# Refining a minibinder against a Streptomyces I36 peptidase inhibitor

The target was a Streptomyces protein of peptidase inhibitor family I36, or possibly one domain of it.

Target sequence: MKFTKSTKPGKPGTGKARLRPLAAALLTLSATAALTATGAGTAAADVNQCPPGEFCLWEHSSFTGRFAYSSEPQANVGDHMNDRLTSYWNRTNNWISLYDDSNFSGCLISISPGSRISAIPSWANDLTTSFRPGNFCRWTG

Starting minibinder sequence: DKEINAAVKVAIKEMFALLEDEDEVDLDAAYYDNLDAMKEKFRAAFGGEPSKTRRAMKLLLKLFRRTMEKFEKSGEKDREKFEEAMLAQ

Predicted complex (target, then binder):
């Protein structure tokens, strides 16, 4: 969606070189569908702990730290994982959208099926509070 | 928190100032392209304190999303009105 300057008269400027912004450079068991978490404080990397068919999320980069998984909407990922997601593996057949607030509010990134990443973009890091199947976010991973 | 609100307002103003030379901008794209820089500004402003940085980022993301939803519904495309709407929340 394109936005234009206000109709205010522009100052006669120096016409100095413009700074161009660089482009790029970016589940349900409805009742209490609990996020499945394993090993508080577990640090060893083991991407294989992610079961097939699940969306998996880790506290630290490269699939380390706190670990949780679910294939169902999580209206709140809970204190164990809130604001900690750094790496993920989407082993579901669905897109997964991450949100910065509970109840699927504040889209961050939609993650394609099969996608696995050792570190999400910095701006989105440590912000996830909810997630659900669907491709709802403007950023995709 | 007054410190977080102030930092977020400064970041909003600075982003729109960077866009001032553009006659027309895809604001959604420009915003996302600047999020890393804004996060670094929050990190610097808070002395590297991660909790304040996260809260500032969440507030920023919330303000932008809410404002974009309103402007998409109304069809309004005035960039300065968008900035004003973000700052008024």

All structures and binding outcomes described here came from computation, not from measurement.

## The binder's loops

The first candidate changed binder Glu49 to Asp, at a loop position that had no consistent contact with the target. Predicted affinity was essentially unchanged, and the starting design remained the best design so far. Asp49 found no lasting partner either, so shortening the side chain while keeping its charge probably made little difference to the interface.

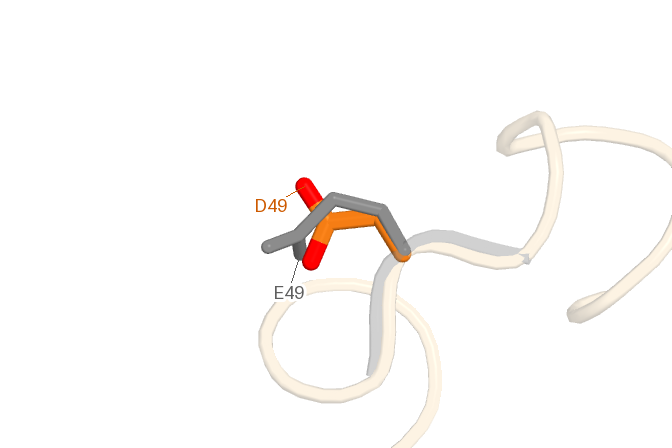
Binder Glu49 to Asp, with the old side chain in gray and the new one in orange; target residues, blue in the close-ups, are too distant to appear here. Throughout, dashed lines are the polar contacts of just the one model drawn; the text goes by what most predictions agree on, which may be fewer bonds.

In another loop, binder Val25 lay against target Phe3, and the two residues shared a hydrogen bond between their backbones. The replacement was Val25 to Ala. Computed binding went down sharply, and the binder could no longer be placed on the target with confidence. Alanine has the same backbone groups as valine, so the likely cause was the loss of the branched nonpolar side chain that met the aromatic ring.

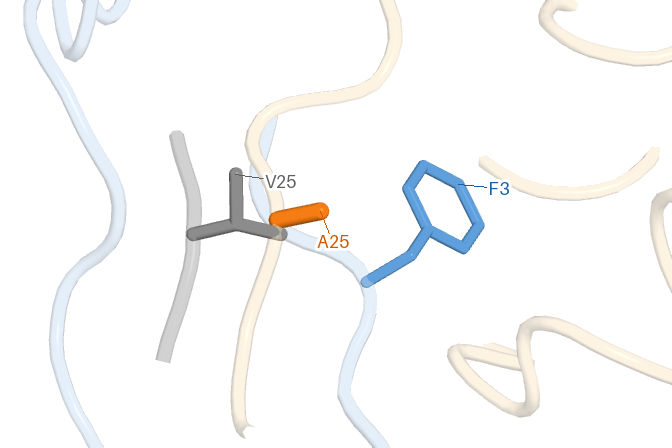
Binder Val25 to Ala, beside target Phe3.

## Helices 2 and 3 around target Trp123 and Leu127

Changing binder Tyr32 to Glu altered a helix 2 residue that rested against target Trp123 and Trp139. The predicted effect was strongly negative, with no reliable bound arrangement, so tyrosine stayed. A tyrosine ring offers a broad surface to neighboring tryptophans. Glutamate probably failed to cover them, and its charge would be costly to withdraw from water.

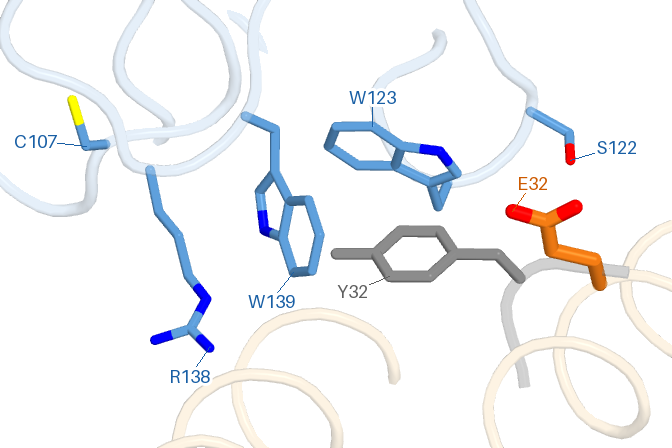
Binder Tyr32 to Glu, with target residues including Trp123, Arg138 and Trp139.

One turn along the helix, binder Asp36 formed a hydrogen bond to the backbone of target Trp123. The candidate with Asp36 to Gln had lower predicted affinity than the starting design. Gln36 kept that bond and also leaned on the tryptophan, but the binder shifted. Although binder Asp78 gained a hydrogen bond to target Ser6, binder Arg54 came away from target Leu127 and binder Leu61 from target Trp123. Accommodating the longer side chain may have cost helix 3 some of its packing.

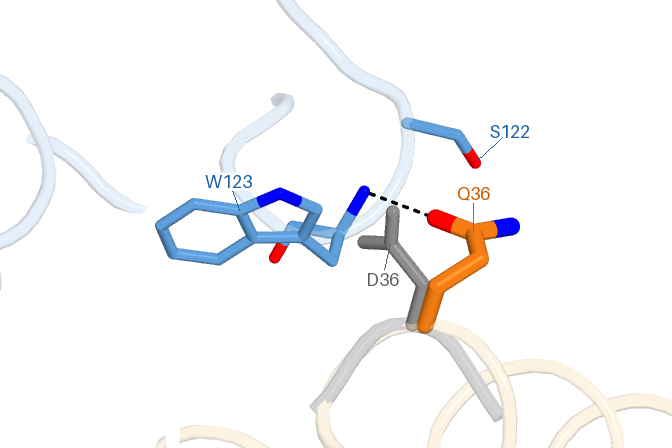
Binder Asp36 to Gln, near target Ser122 and Trp123.

On helix 3, binder Lys58 made a salt bridge with target Asp83, hydrogen-bonded to the backbone of target Asp100, and lay along target Asp100 and Leu127. With Lys58 to Tyr, computed binding went down steeply, and no convincing complex emerged. Lysine pairs a flexible hydrocarbon stem with a positive tip, which suits a site that is partly nonpolar and partly acidic. A rigid, neutral ring presumably could not fill both roles.

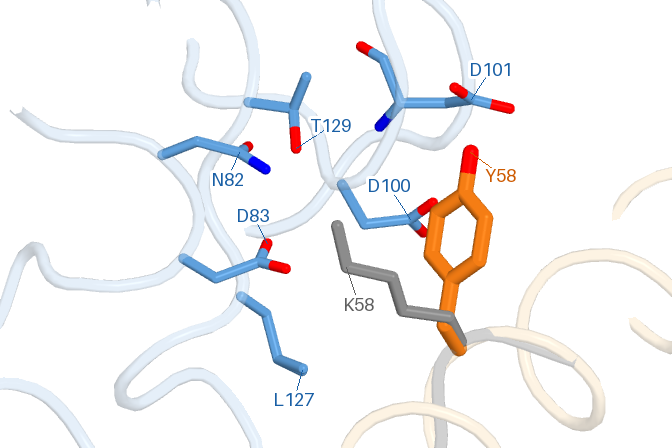
Binder Lys58 to Tyr, among target residues including Asp83, Asp100 and Leu127.

Back on helix 2, binder Leu35 touched target Trp123, and the replacement was Leu35 to Tyr. Predicted affinity was far lower, and the binder's placement became uncertain. Aromatic rings often pair well with tryptophan, but they need room, and the space filled by leucine may have been too tight for a longer side chain ending in a hydroxyl group.

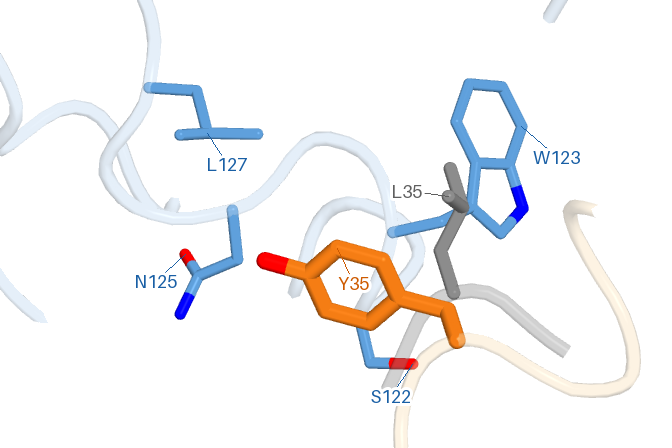
Binder Leu35 to Tyr, with target Ser122, Trp123, Asn125 and Leu127.

## The charged contacts of helix 3

Binder Glu72 formed a salt bridge with target Arg138 and also touched target Met1. Changing Glu72 to Phe had a large negative predicted effect and left no trustworthy model of the complex. Phenylalanine could in principle sit against methionine, but it cannot balance an arginine's charge. The salt bridge may therefore have been the more important contact, though the ring's bulk could also have interfered.

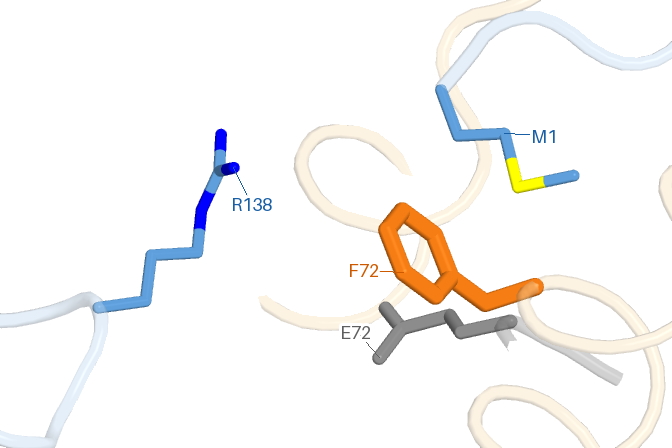
Binder Glu72 to Phe, near target Met1 and Arg138.

Another candidate changed binder Lys58 to Gly, removing the side chain that reached target Asp83, Asp100 and Leu127. Predicted affinity was much lower than for the starting design, and no dependable binding position was found. Glycine tends to destabilize helices, which may have contributed. Since both a large ring and the absence of a side chain fared badly here, the simplest shared explanation was the loss of lysine's own interactions.

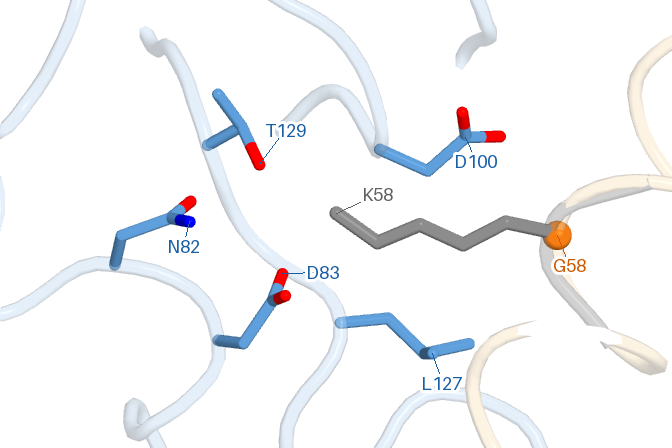
Binder Lys58 to Gly, with target residues including Asp83, Asp100 and Leu127.

## The target's N-terminal segment

In helix 1, binder Glu20 used its backbone to hydrogen-bond with target Lys5. The replacement Glu20 to Gln kept the side chain's size and removed its charge. Computed binding went down, and the bound arrangement was uncertain. The contacts did not explain this, because glutamine could offer the same backbone bond.

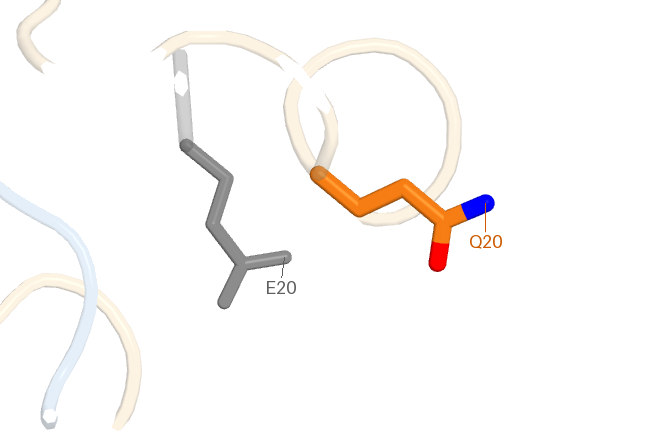
Binder Glu20 to Gln, with no target residue near enough to be drawn.

Binder Lys77, in a loop, touched target Met1 and paired its backbone with that of target Thr4. For Lys77 to Asn, the predicted effect was negative. Asn77 preserved the backbone bond and lay against target Phe3 instead of Met1, while the binder moved. Binder Arg65 gained a salt bridge with target Asp101, but the one between binder Glu72 and target Arg138 disappeared. As with Asp36 to Gln, binder Arg54 and Leu61 lost their respective contacts with target Leu127 and Trp123, suggesting that the cost arose partly far from the replacement.

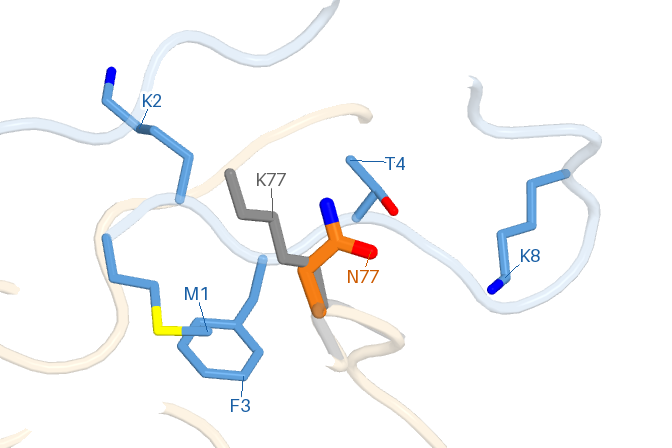
Binder Lys77 to Asn, alongside target residues including Met1, Phe3 and Thr4.

## The surface around target Ser122 and Trp123

Binder Met57 extended from helix 3 to target Trp123 and Leu127. Changing Met57 to Ile kept the position nonpolar. Computed binding went down a long way, with no credible placement on the target, and the starting design was still the best design so far. Isoleucine branches close to the backbone and probably lacked the reach and flexibility of methionine.

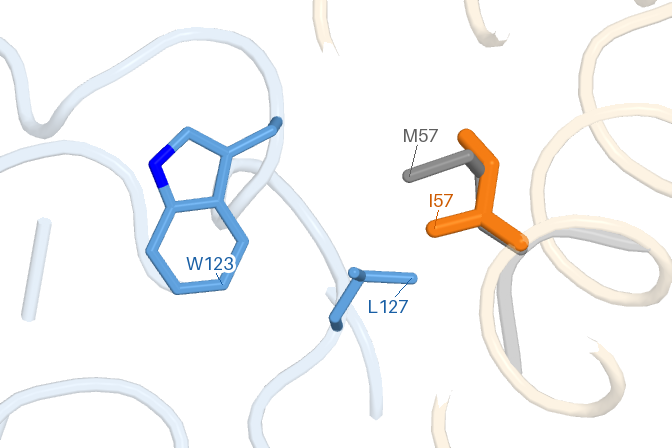
Binder Met57 to Ile, beside target Trp123 and Leu127.

On helix 2, binder Lys39 donated a hydrogen bond to the backbone of target Ser122. The candidate carrying Lys39 to Asn had much higher predicted affinity and became the best design so far. Asn39 gave up that bond and settled against target Trp123 as the binder shifted. Binder Leu35 now reached target Trp139, the backbone of binder Asp28 hydrogen-bonded to that same tryptophan, and binder Asp36 bonded to the backbone of target Ser122. The shorter, neutral side chain probably let helix 2 fit more closely across both tryptophans.

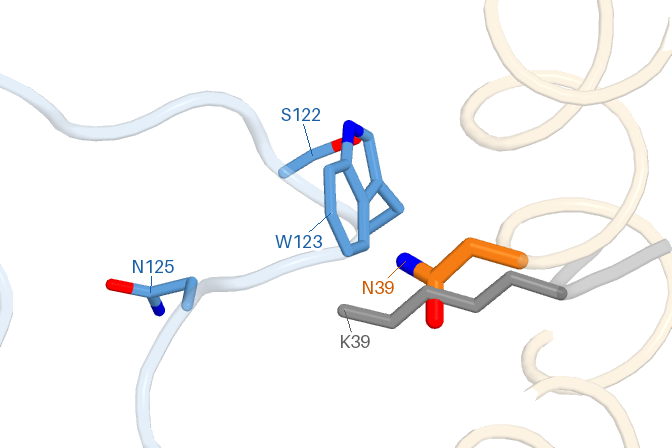
Binder Lys39 to Asn, with target Ser122, Trp123 and Asn125.

## Around target Phe3 and Trp139

With Asn39 carried forward, the next replacement was binder Val25 to Asp, at the loop position that held target Phe3 through packing and a backbone hydrogen bond. The predicted effect was severely negative, and the complex could not be modelled with confidence. Aspartate is close to valine in size but charged. Together with the alanine result, this suggested that the position needed both sufficient bulk and a nonpolar surface.

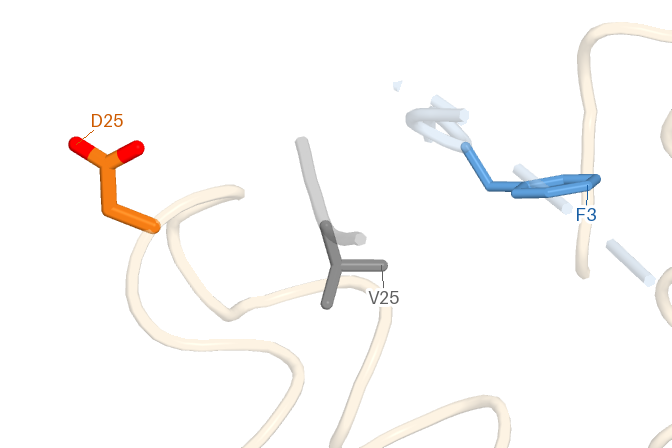
Binder Val25 to Asp, next to target Phe3.

Binder Tyr31, on helix 2, only grazed target Trp139. With Tyr31 to Leu, computed binding went up, and the design containing both Leu31 and Asn39 became the best design so far. Leu31 made a definite packing contact with the tryptophan. Its compact, branched shape probably fitted the available surface better than the long tyrosine ring, so that a smaller residue made fuller contact.

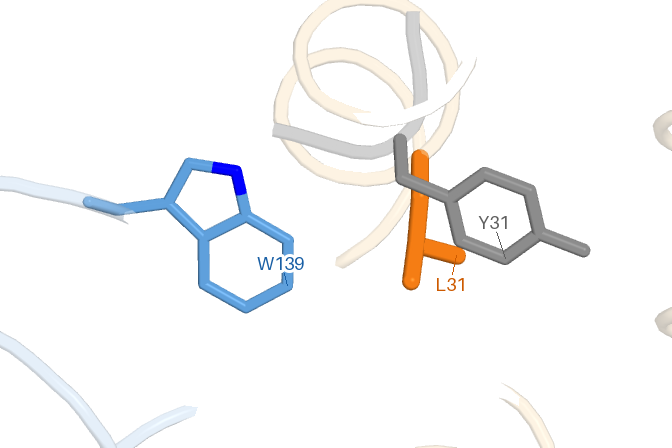
Binder Tyr31 to Leu, beside target Trp139.

In that design, binder Leu61 on helix 3 touched both target Trp123 and Trp139. Changing Leu61 to Val shortened it by one carbon. Predicted affinity was far lower, no reliable bound structure resulted, and leucine was retained. Valine was probably too short to bridge the two rings, and it is also less favorable in a helix.

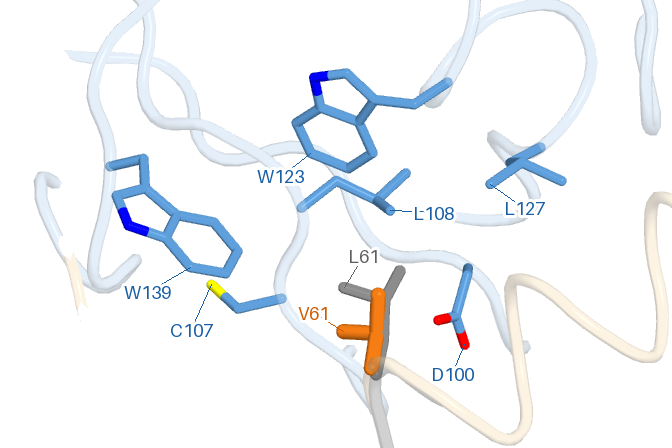
Binder Leu61 to Val, among target residues including Trp123, Leu127 and Trp139.

From helix 4, binder Phe82 rested on target Phe3. The replacement Phe82 to Leu left computed binding about level with the best design so far and was not adopted. Leu82 still met the ring, suggesting that a sizeable nonpolar side chain was enough here. Three contacts disappeared without an evident net cost: binder Glu24 with target Thr4, binder Lys77 with target Met1, and the hydrogen bond from binder Asp36 to the backbone of target Ser122.

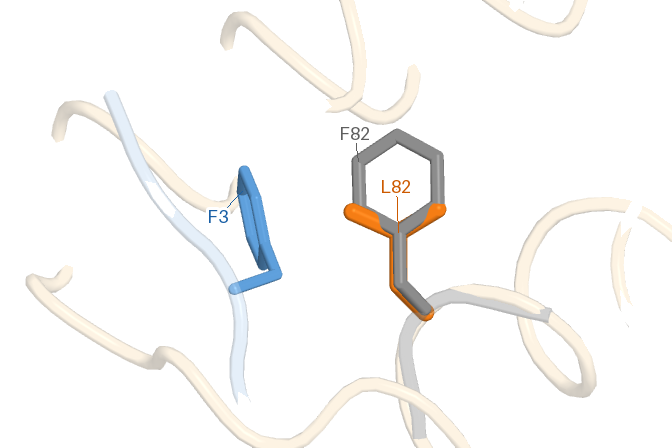
Binder Phe82 to Leu, near target Phe3.

Binder Asp78, in a loop, made only glancing contact with target Phe3 and Thr4. For Asp78 to Ala, the predicted effect was roughly neutral, so aspartate stayed. Ala78 just brushed Phe3, consistent with a side chain that contributed little in either form. The bond from binder Asp36 to the backbone of target Ser122 was again absent, suggesting that it was dispensable.

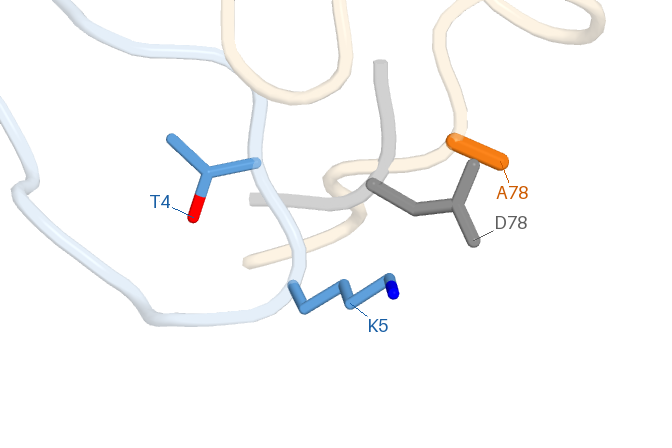
Binder Asp78 to Ala, with target Thr4 and Lys5.

Binder Phe64, on helix 3, lay against target Trp139. Changing Phe64 to His introduced a smaller, more polar ring. Computed binding went down markedly relative to the best design so far. His64 made no sustained contact with the target, and hydrogen bonds from binder Asp36 and Arg65 to the backbones of target Ser122 and Gly106, respectively, were lost. The missing nonpolar cover on Trp139 was a likely cause, although the Gly106 bond may also have mattered.

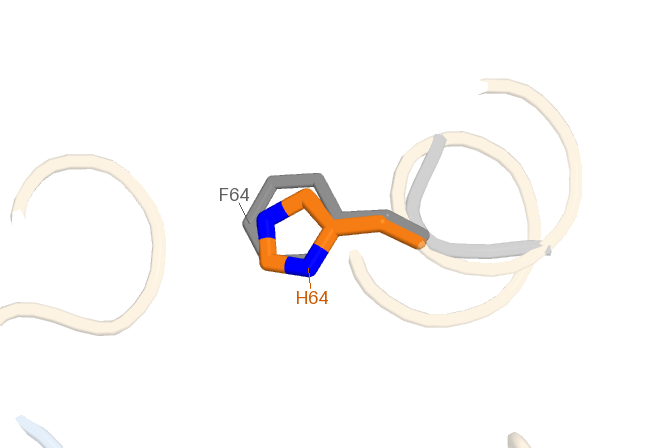
Binder Phe64 to His, with no target residue close enough to be shown.

## The whole interface

The best design overall carried Lys39 to Asn and Tyr31 to Leu. Its predicted affinity was far higher than that of the starting design, and its interface was modelled with confidence.

Final minibinder sequence: DKEINAAVKVAIKEMFALLEDEDEVDLDAALYDNLDAMNEKFRAAFGGEPSKTRRAMKLLLKLFRRTMEKFEKSGEKDREKFEEAMLAQ

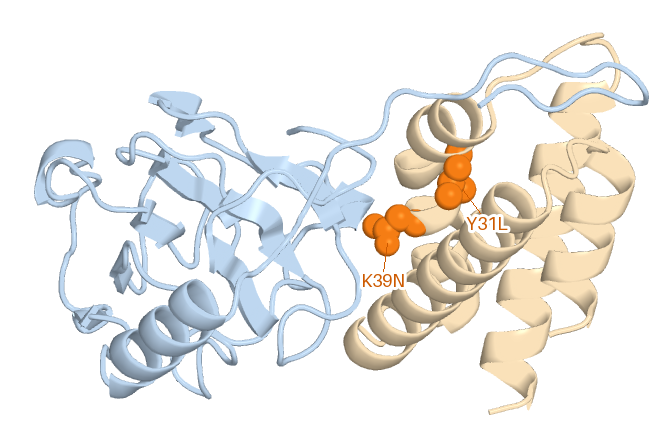
The final complex, with the target in pale blue, the binder in pale orange, and the side chains from Tyr31 to Leu and Lys39 to Asn as orange spheres.

The predictions favored a closely fitted, largely nonpolar surface over target Trp123 and Trp139, supplied by binder Leu31, Tyr32, Leu35, Met57, Leu61 and Phe64. Beside it, the shorter polar residues Asp36 and Asn39 were preferred to glutamine and lysine, respectively. Target Phe3 anchored a second cluster, with binder Val25, Leu27, Met68, Phe71 and Phe82, where position 82 also accepted leucine. The backbones of binder Val25, Lys77 and Arg79 paired with target Phe3 and Thr4.

Around these patches, the predictions favored complementary charges: positive binder Lys58 opposite target Asp83, and negative binder Glu72 opposite target Arg138. Binder Asp28 and Arg65 also formed salt bridges, with target Arg138 and Asp100, but were never varied. Binder Glu20 and Lys77 were better kept than exchanged for the amides tried.

The changes to avoid, on this computed evidence, were removing the charge at binder position 58 or 72, adding polarity at 25, 32 or 64, and shortening 25 or 61. Shape mattered even among nonpolar and aromatic residues, with tyrosine disfavored at 35 and isoleucine at 57. Both gains in predicted affinity came from smaller helix 2 side chains that added packing against the target's tryptophans.